# Nanobody variants against a winged helix-turn-helix regulator

The target is a winged helix-turn-helix transcriptional regulator from uncultured Tateyamaria sp., possibly just one domain of it.

Target sequence: MARITMSLSAQALARLTCSLTGVRLPRKTVCSALTPSFAKVCPSRQFFARSAEKWTLLAIVALADGSERFCALRRRLDGVTQKMLTQTLRKLEADGLVHREPFDEMPLRVEYSLTDRGADLLPHIRALKVWAEVNYPEG

Starting nanobody, numbered sequentially rather than by an antibody scheme: QVQLVESGGGLVQPGGRLRLSCAASGFDFSGYAMQWYRQSPGTERELVAAISFGSGKTDYGDSVKGRFTISRDNAKTTVYLEMNSLKPEDTATYYCSADDDAEKYWGRGTQVTVSS

None of these binders was made or tested, and all structures and binding effects are predictions.

## A33I/S55Y

The binder's A33, in CDR1, rested against target L108, while its S55, in CDR2, hydrogen-bonded to target D104. Relative to the starting design, predicted binding deteriorated sharply. No reliable pose emerged. Both swaps added bulk, which may have crowded this target loop.

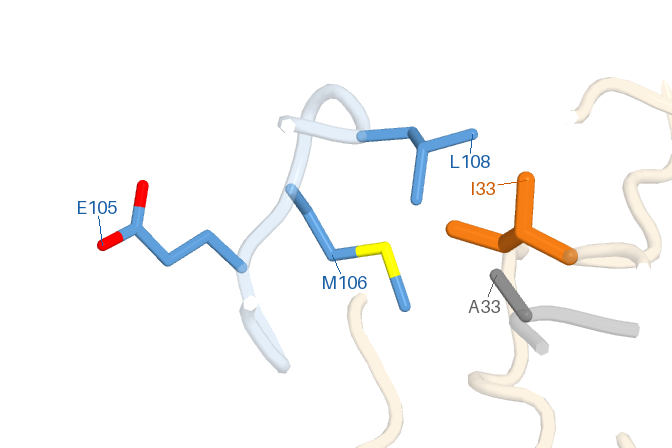
A33I beside target E105, M106 and L108, with the old side chain gray, the new one orange and target residues blue, as in all close-ups. In every panel, a dashed line is a polar contact in that particular model; the discussion ignores those that don't recur across predictions.

## G31H/Y32F/D101A

In CDR1, the G31 backbone hydrogen-bonded to target R100, and Y32 lay against the same arginine. In CDR3, D101 formed a salt bridge with target R69, packed against target R109 and V110, and hydrogen-bonded to the V110 backbone. With these swaps, binding was expected to weaken greatly. The binder could not be placed with confidence. Alanine supplies neither of D101's polar interactions, a plausible cost.

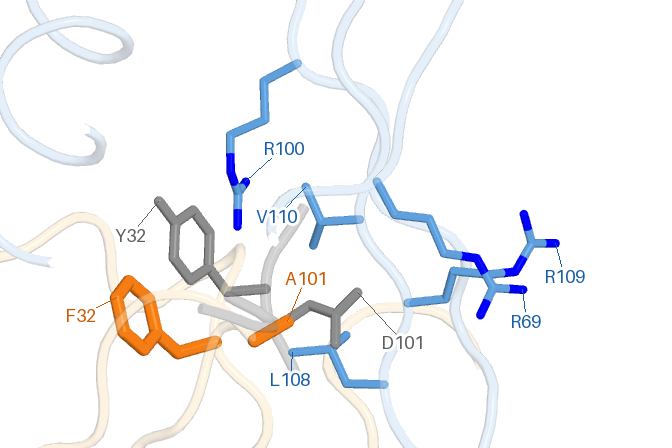
D101A and Y32F with target R69, R100, R109 and V110.

## G31V/F53R/K57R

Binder G31 made its backbone bond to target R100. In CDR2, F53 covered target P102, F103, D104 and L108, and both F53 and K57 hydrogen-bonded to D104. Modelled affinity was far lower than for the running best, and the pose was uncertain. Arginine at binder position 53 may have suited that partly nonpolar patch poorly.

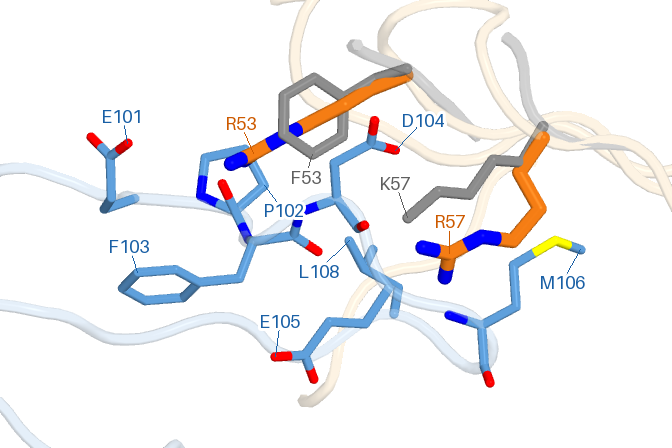
F53R and K57R, laid onto the earlier design's pose, with target P102, F103, D104 and L108.

## G31Q/E103F

Binder G31 reached target R100 through its backbone, and E103, in CDR3, hydrogen-bonded to target Q82. The result was improved predicted binding, and this variant became the running best.

Binder Q31 kept the backbone bond and added packing against target P102, while binder F103 settled against target F70, Q82 and T86. Binder D99 gained contact with target L108 and binder D100 a salt bridge to target R100, although binder A102 lost its backbone bond to Q82. Broader packing probably helped, but neither swap can be credited alone.

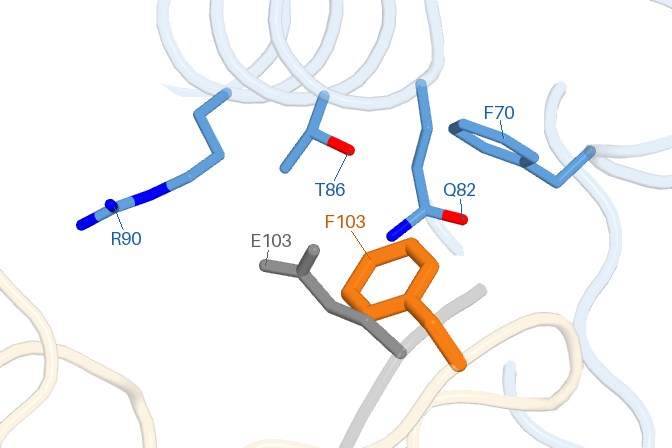
E103F with target F70, Q82, T86 and R90.

## Y32L/D100R

Binder Y32 leaned on target R100, with which binder D100 now formed a salt bridge. Computed binding fell steeply from the running best, leaving no trustworthy pose. The charge reversal would set one arginine near another, likely turning attraction into repulsion.

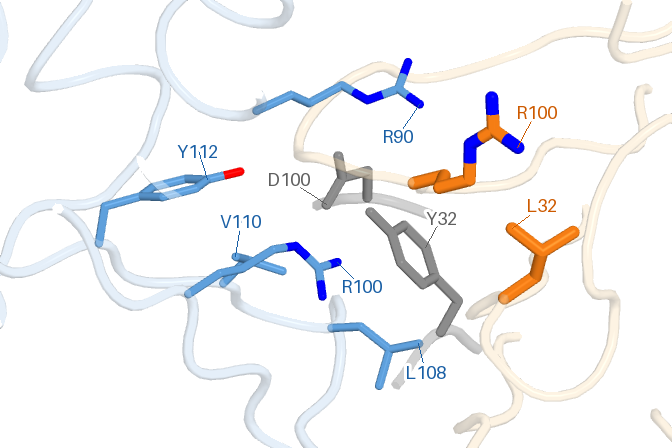
D100R and Y32L with target R100, L108 and V110.

## S55E/D100S/F103P

Binder S55 hydrogen-bonded to target D104, binder D100 paired with target R100, and binder F103 lay against target F70, Q82 and T86. Together, the swaps were expected to loosen binding severely. No clear binding arrangement was found. Glutamate may have repelled D104, serine could not keep the salt bridge, and proline may have constrained CDR3.

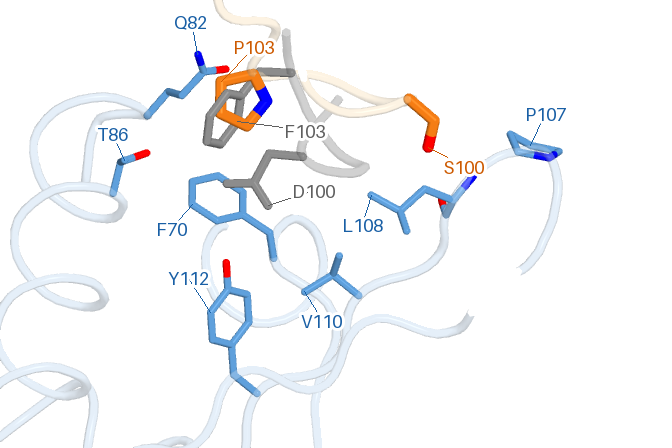
D100S and F103P, laid onto the earlier design's pose, with target F70, Q82, T86 and V110.

## A33G/S52R/D100N

Binder A33 only grazed target L108, S52 in CDR2 hydrogen-bonded to target D104, and binder D100 held its salt bridge to target R100. Predicted affinity came out much lower, with no dependable pose. Arginine might seem a natural partner for D104, but it may have fitted badly here, and asparagine removed the charge facing R100.

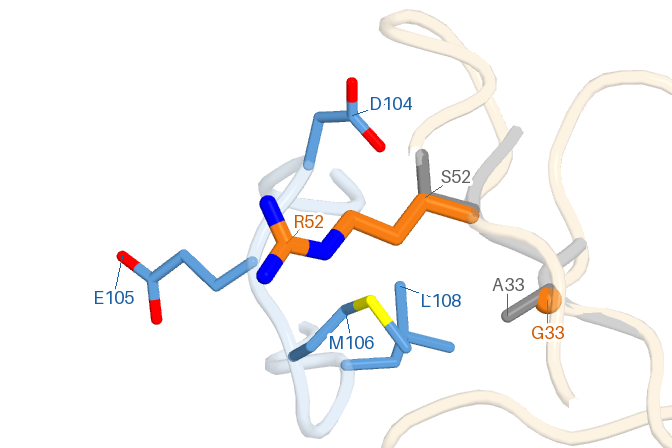
S52R and A33G, laid onto the earlier design's pose, with target D104, E105, M106 and L108.

## D100E/F103K

Binder D100 paired with target R100, and binder F103 contacted target F70, Q82 and T86. The upshot was far poorer computed binding and an unresolved pose. Glutamate kept the charge but altered its reach, while lysine brought a positive charge near target R90. Either could have mattered.

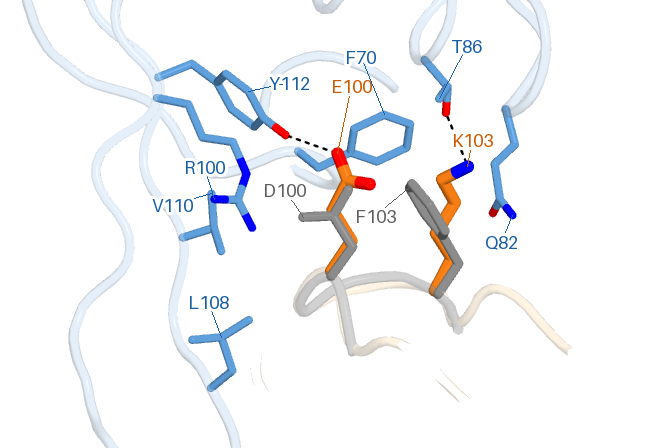
D100E and F103K with target F70, Q82, T86 and R100.

## Y32S/G54Y/S55G

Binder Y32 lay against target R100, while G54 and S55 in CDR2 hydrogen-bonded to target D104. Against the running best, modelled binding deteriorated badly, and the binder found no convincing placement. Moving the glycine may have reshaped the turn that presented those bonds, and the S55 hydroxyl was gone too.

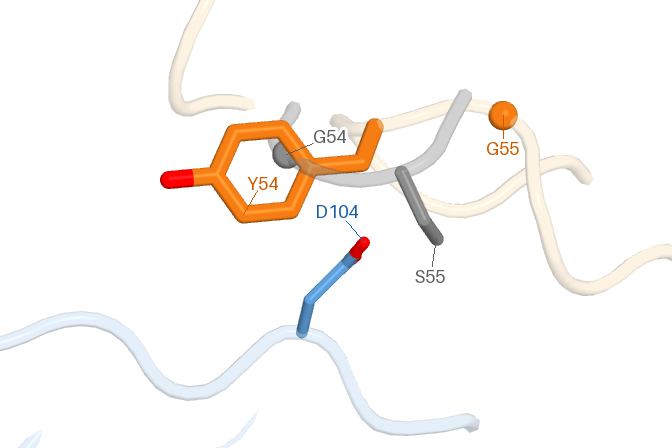
G54Y and S55G beside target D104.

## S52R/F53L/D101N

Binder S52 bonded to target D104, binder F53 covered target P102 through D104 and L108, and binder D101 engaged target R69, R109 and V110. Once these were swapped, the predicted interaction weakened drastically. The pose was unreliable. Asparagine resembles aspartate in shape but cannot form a salt bridge with R69, and arginine at binder position 52 was again a suspect.

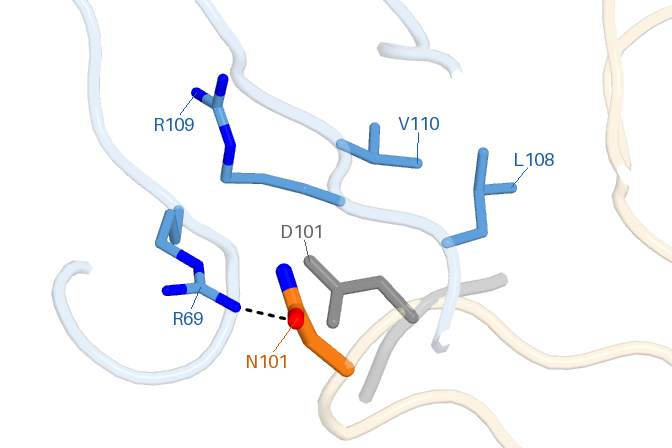
D101N with target R69, R109 and V110.

## S55H/D59L/D101I

Binder S55 bonded to target D104, D59 in CDR2 rested against target M106, and binder D101 paired with target R69. Expected affinity was far below the running best, without a credible pose. Isoleucine could in principle pack against target V110, but it would leave R69 and the V110 backbone without their polar partner.

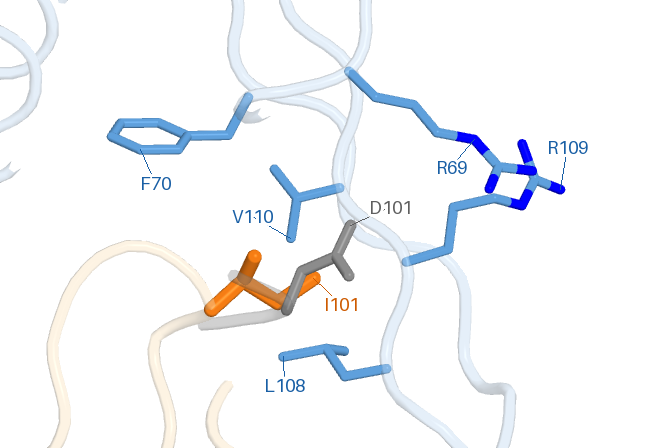
D101I with target R69, F70, R109 and V110.

## D99R/F103S/Y105Q

In CDR3, D99 touched target L108, F103 lay against target F70, Q82 and T86, and Y105 just brushed T86. The verdict was much poorer predicted binding. No well-defined complex resulted. Serine may have been too short to reach the target's helical residues, and the added positive charge may have been unwelcome on an arginine-rich surface.

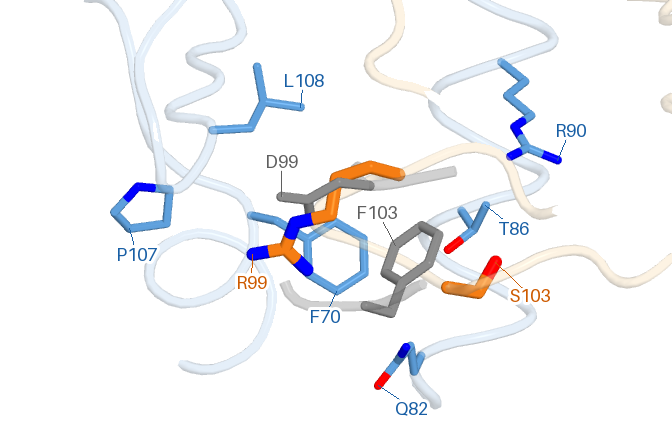
F103S and D99R with target F70, Q82, T86 and L108.

## G26Y/D59E/D101N

The backbone of G26, in CDR1, hydrogen-bonded to target R90. Binder D59 touched target M106, and binder D101 paired with target R69. Computed binding dropped heavily relative to the running best, and the pose could not be trusted. D101N had now fared badly with different companions, which suggested, without proving, that the charge mattered.

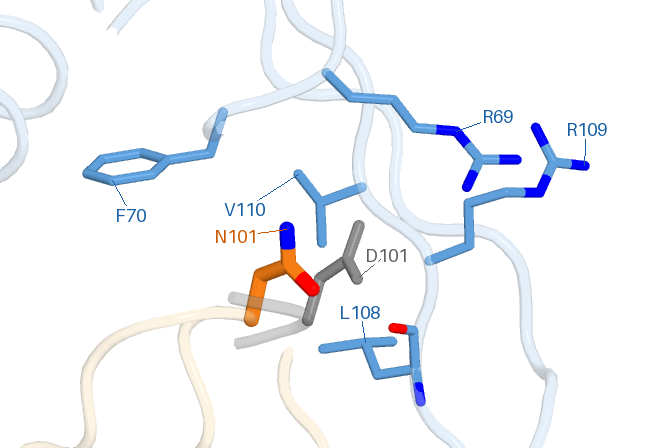
D101N with target R69, L108, R109 and V110.

## S52L/F53P/F103E

Binder S52 hydrogen-bonded to target D104, and binder F53 covered target P102, F103, D104 and L108. The binder's own F103 lay against target F70, Q82 and T86. With these swaps, binding was expected to strengthen, and the variant became the running best.

Binder L52 spread across target D104, E105, M106 and L108, while binder P53 touched only L108. The restored binder E103 packed against target Q82 and hydrogen-bonded to T86. Binder A50 gained contact with M106, and binder Q31 shifted its packing from target P102 to R100. Binder Y32 lost its contact with R100, and binder G54 its bond to D104. Leucine's broad cover of the loop may have outweighed these losses, though no swap was isolated.

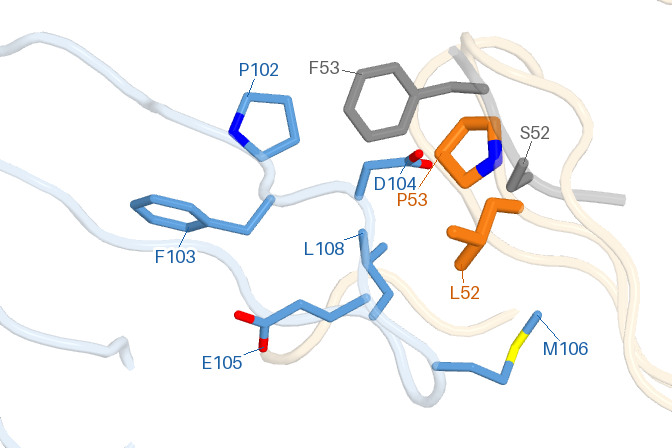
S52L and F53P with target D104, E105, M106 and L108.

## S55Y/D99I/D100S

Binder S55 still bonded to target D104. Binder D99 now only skimmed target L108, and binder D100 had slight contact with target R100, L108 and V110. Modelled affinity was much lower, and no firm pose appeared. Tyrosine at binder position 55 may again have been a poor fit. The faint contacts of the aspartates explain little, though their charge could have mattered.

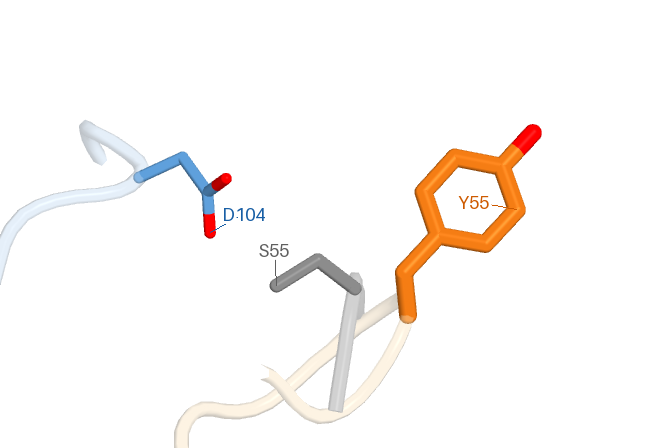
S55Y, laid onto the earlier design's pose, beside target D104.

## D59N/D101S

Binder D59 touched target M106, while binder D101 paired with target R69 and contacted R109 and V110. The outcome was far poorer predicted binding.

Binder N59 kept the M106 contact, but binder S101 retained only packing against V110. The salt bridge to R69, the R109 contact and the bond to the V110 backbone were gone. A new salt bridge between binder E103 and target R90 apparently did not compensate, making D101S the likelier cause.

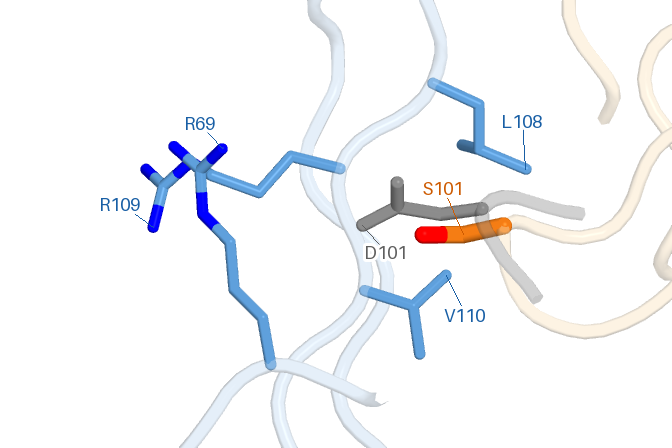
D101S with target R69, R109 and V110.

## D101Y/A102V

Binder D101 engaged target R69, R109 and V110. Its neighbor A102 packed against target F70 and bonded through its backbone to target Q82. Computed binding deteriorated greatly from the running best, with the pose left in doubt. Losing the charge while enlarging adjacent side chains probably disrupted the fit of CDR3.

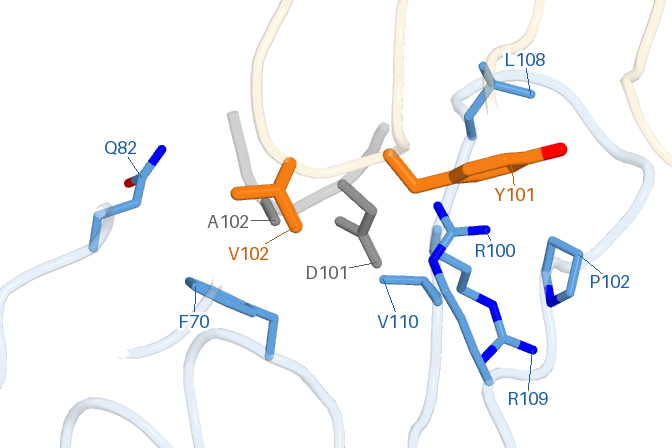
D101Y and A102V with target F70, Q82, R109 and V110.

## L52Y/S55N

Binder L52 covered target D104, E105, M106 and L108, and binder S55 hydrogen-bonded to D104. With both swaps applied, binding was expected to weaken.

Binder Y52 covered the same residues and added a hydrogen bond to the M106 backbone, but binder N55 made no lasting target contact. The binder's Q35, P53 and K57 gained packing against target M106, P102 and D104, respectively, while its D59 lost M106. The missing serine bond may have outweighed the gains, or tyrosine may have fitted less well than leucine.

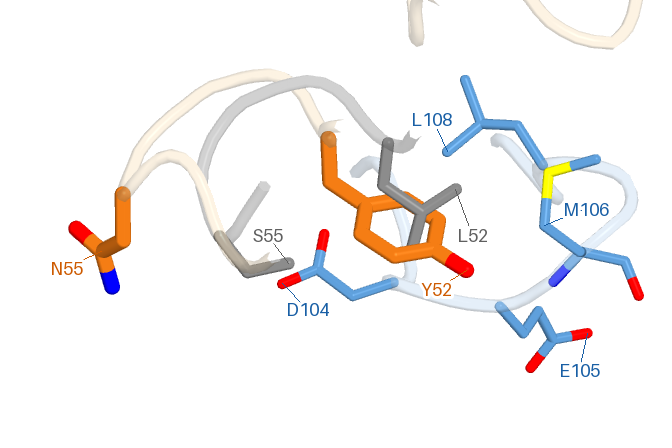
L52Y and S55N with target D104, E105, M106 and L108.

## The best design and what the predictions favor

The best design carried G31Q/S52L/F53P, with binder position 103 back to glutamate. Its predicted binding was far better than the start's, and its modelled interface was of moderate confidence.

Final sequence: QVQLVESGGGLVQPGGRLRLSCAASGFDFSQYAMQWYRQSPGTERELVAAILPGSGKTDYGDSVKGRFTISRDNAKTTVYLEMNSLKPEDTATYYCSADDDAEKYWGRGTQVTVSS

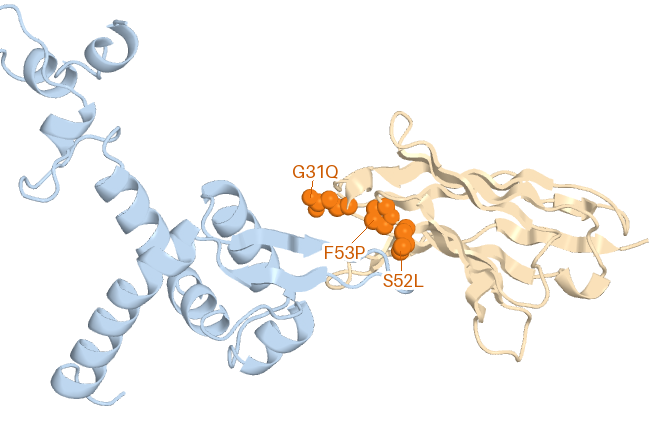
The whole final complex, with the target pale blue, the binder pale orange and side chains that differ from the start as orange spheres.

Because swaps always came in groups, these preferences are inferences. The predictions most consistently favor aspartate at binder position 101, pairing with target R69 and bonding to the V110 backbone. Every variant that replaced it fared far worse.

Along the target loop from D104 to L108, they favor nonpolar cover from binder L52 and P53, supported by A33, A50 and D59, with a small serine at 55 bonding to D104. Elsewhere they favor binder Q31 against target R100 and A102 against target F70 and Q82. Binder position 103 accommodated either glutamate or phenylalanine, both long enough to reach target Q82 and T86.

The predictions argue against replacing binder D101 or S55, and against adding positive charge to CDR3, which faces several target arginines. They also discourage arginine at binder positions 52 and 53, and changes to binder Y32 or D100, although neither was a main contact in the final model.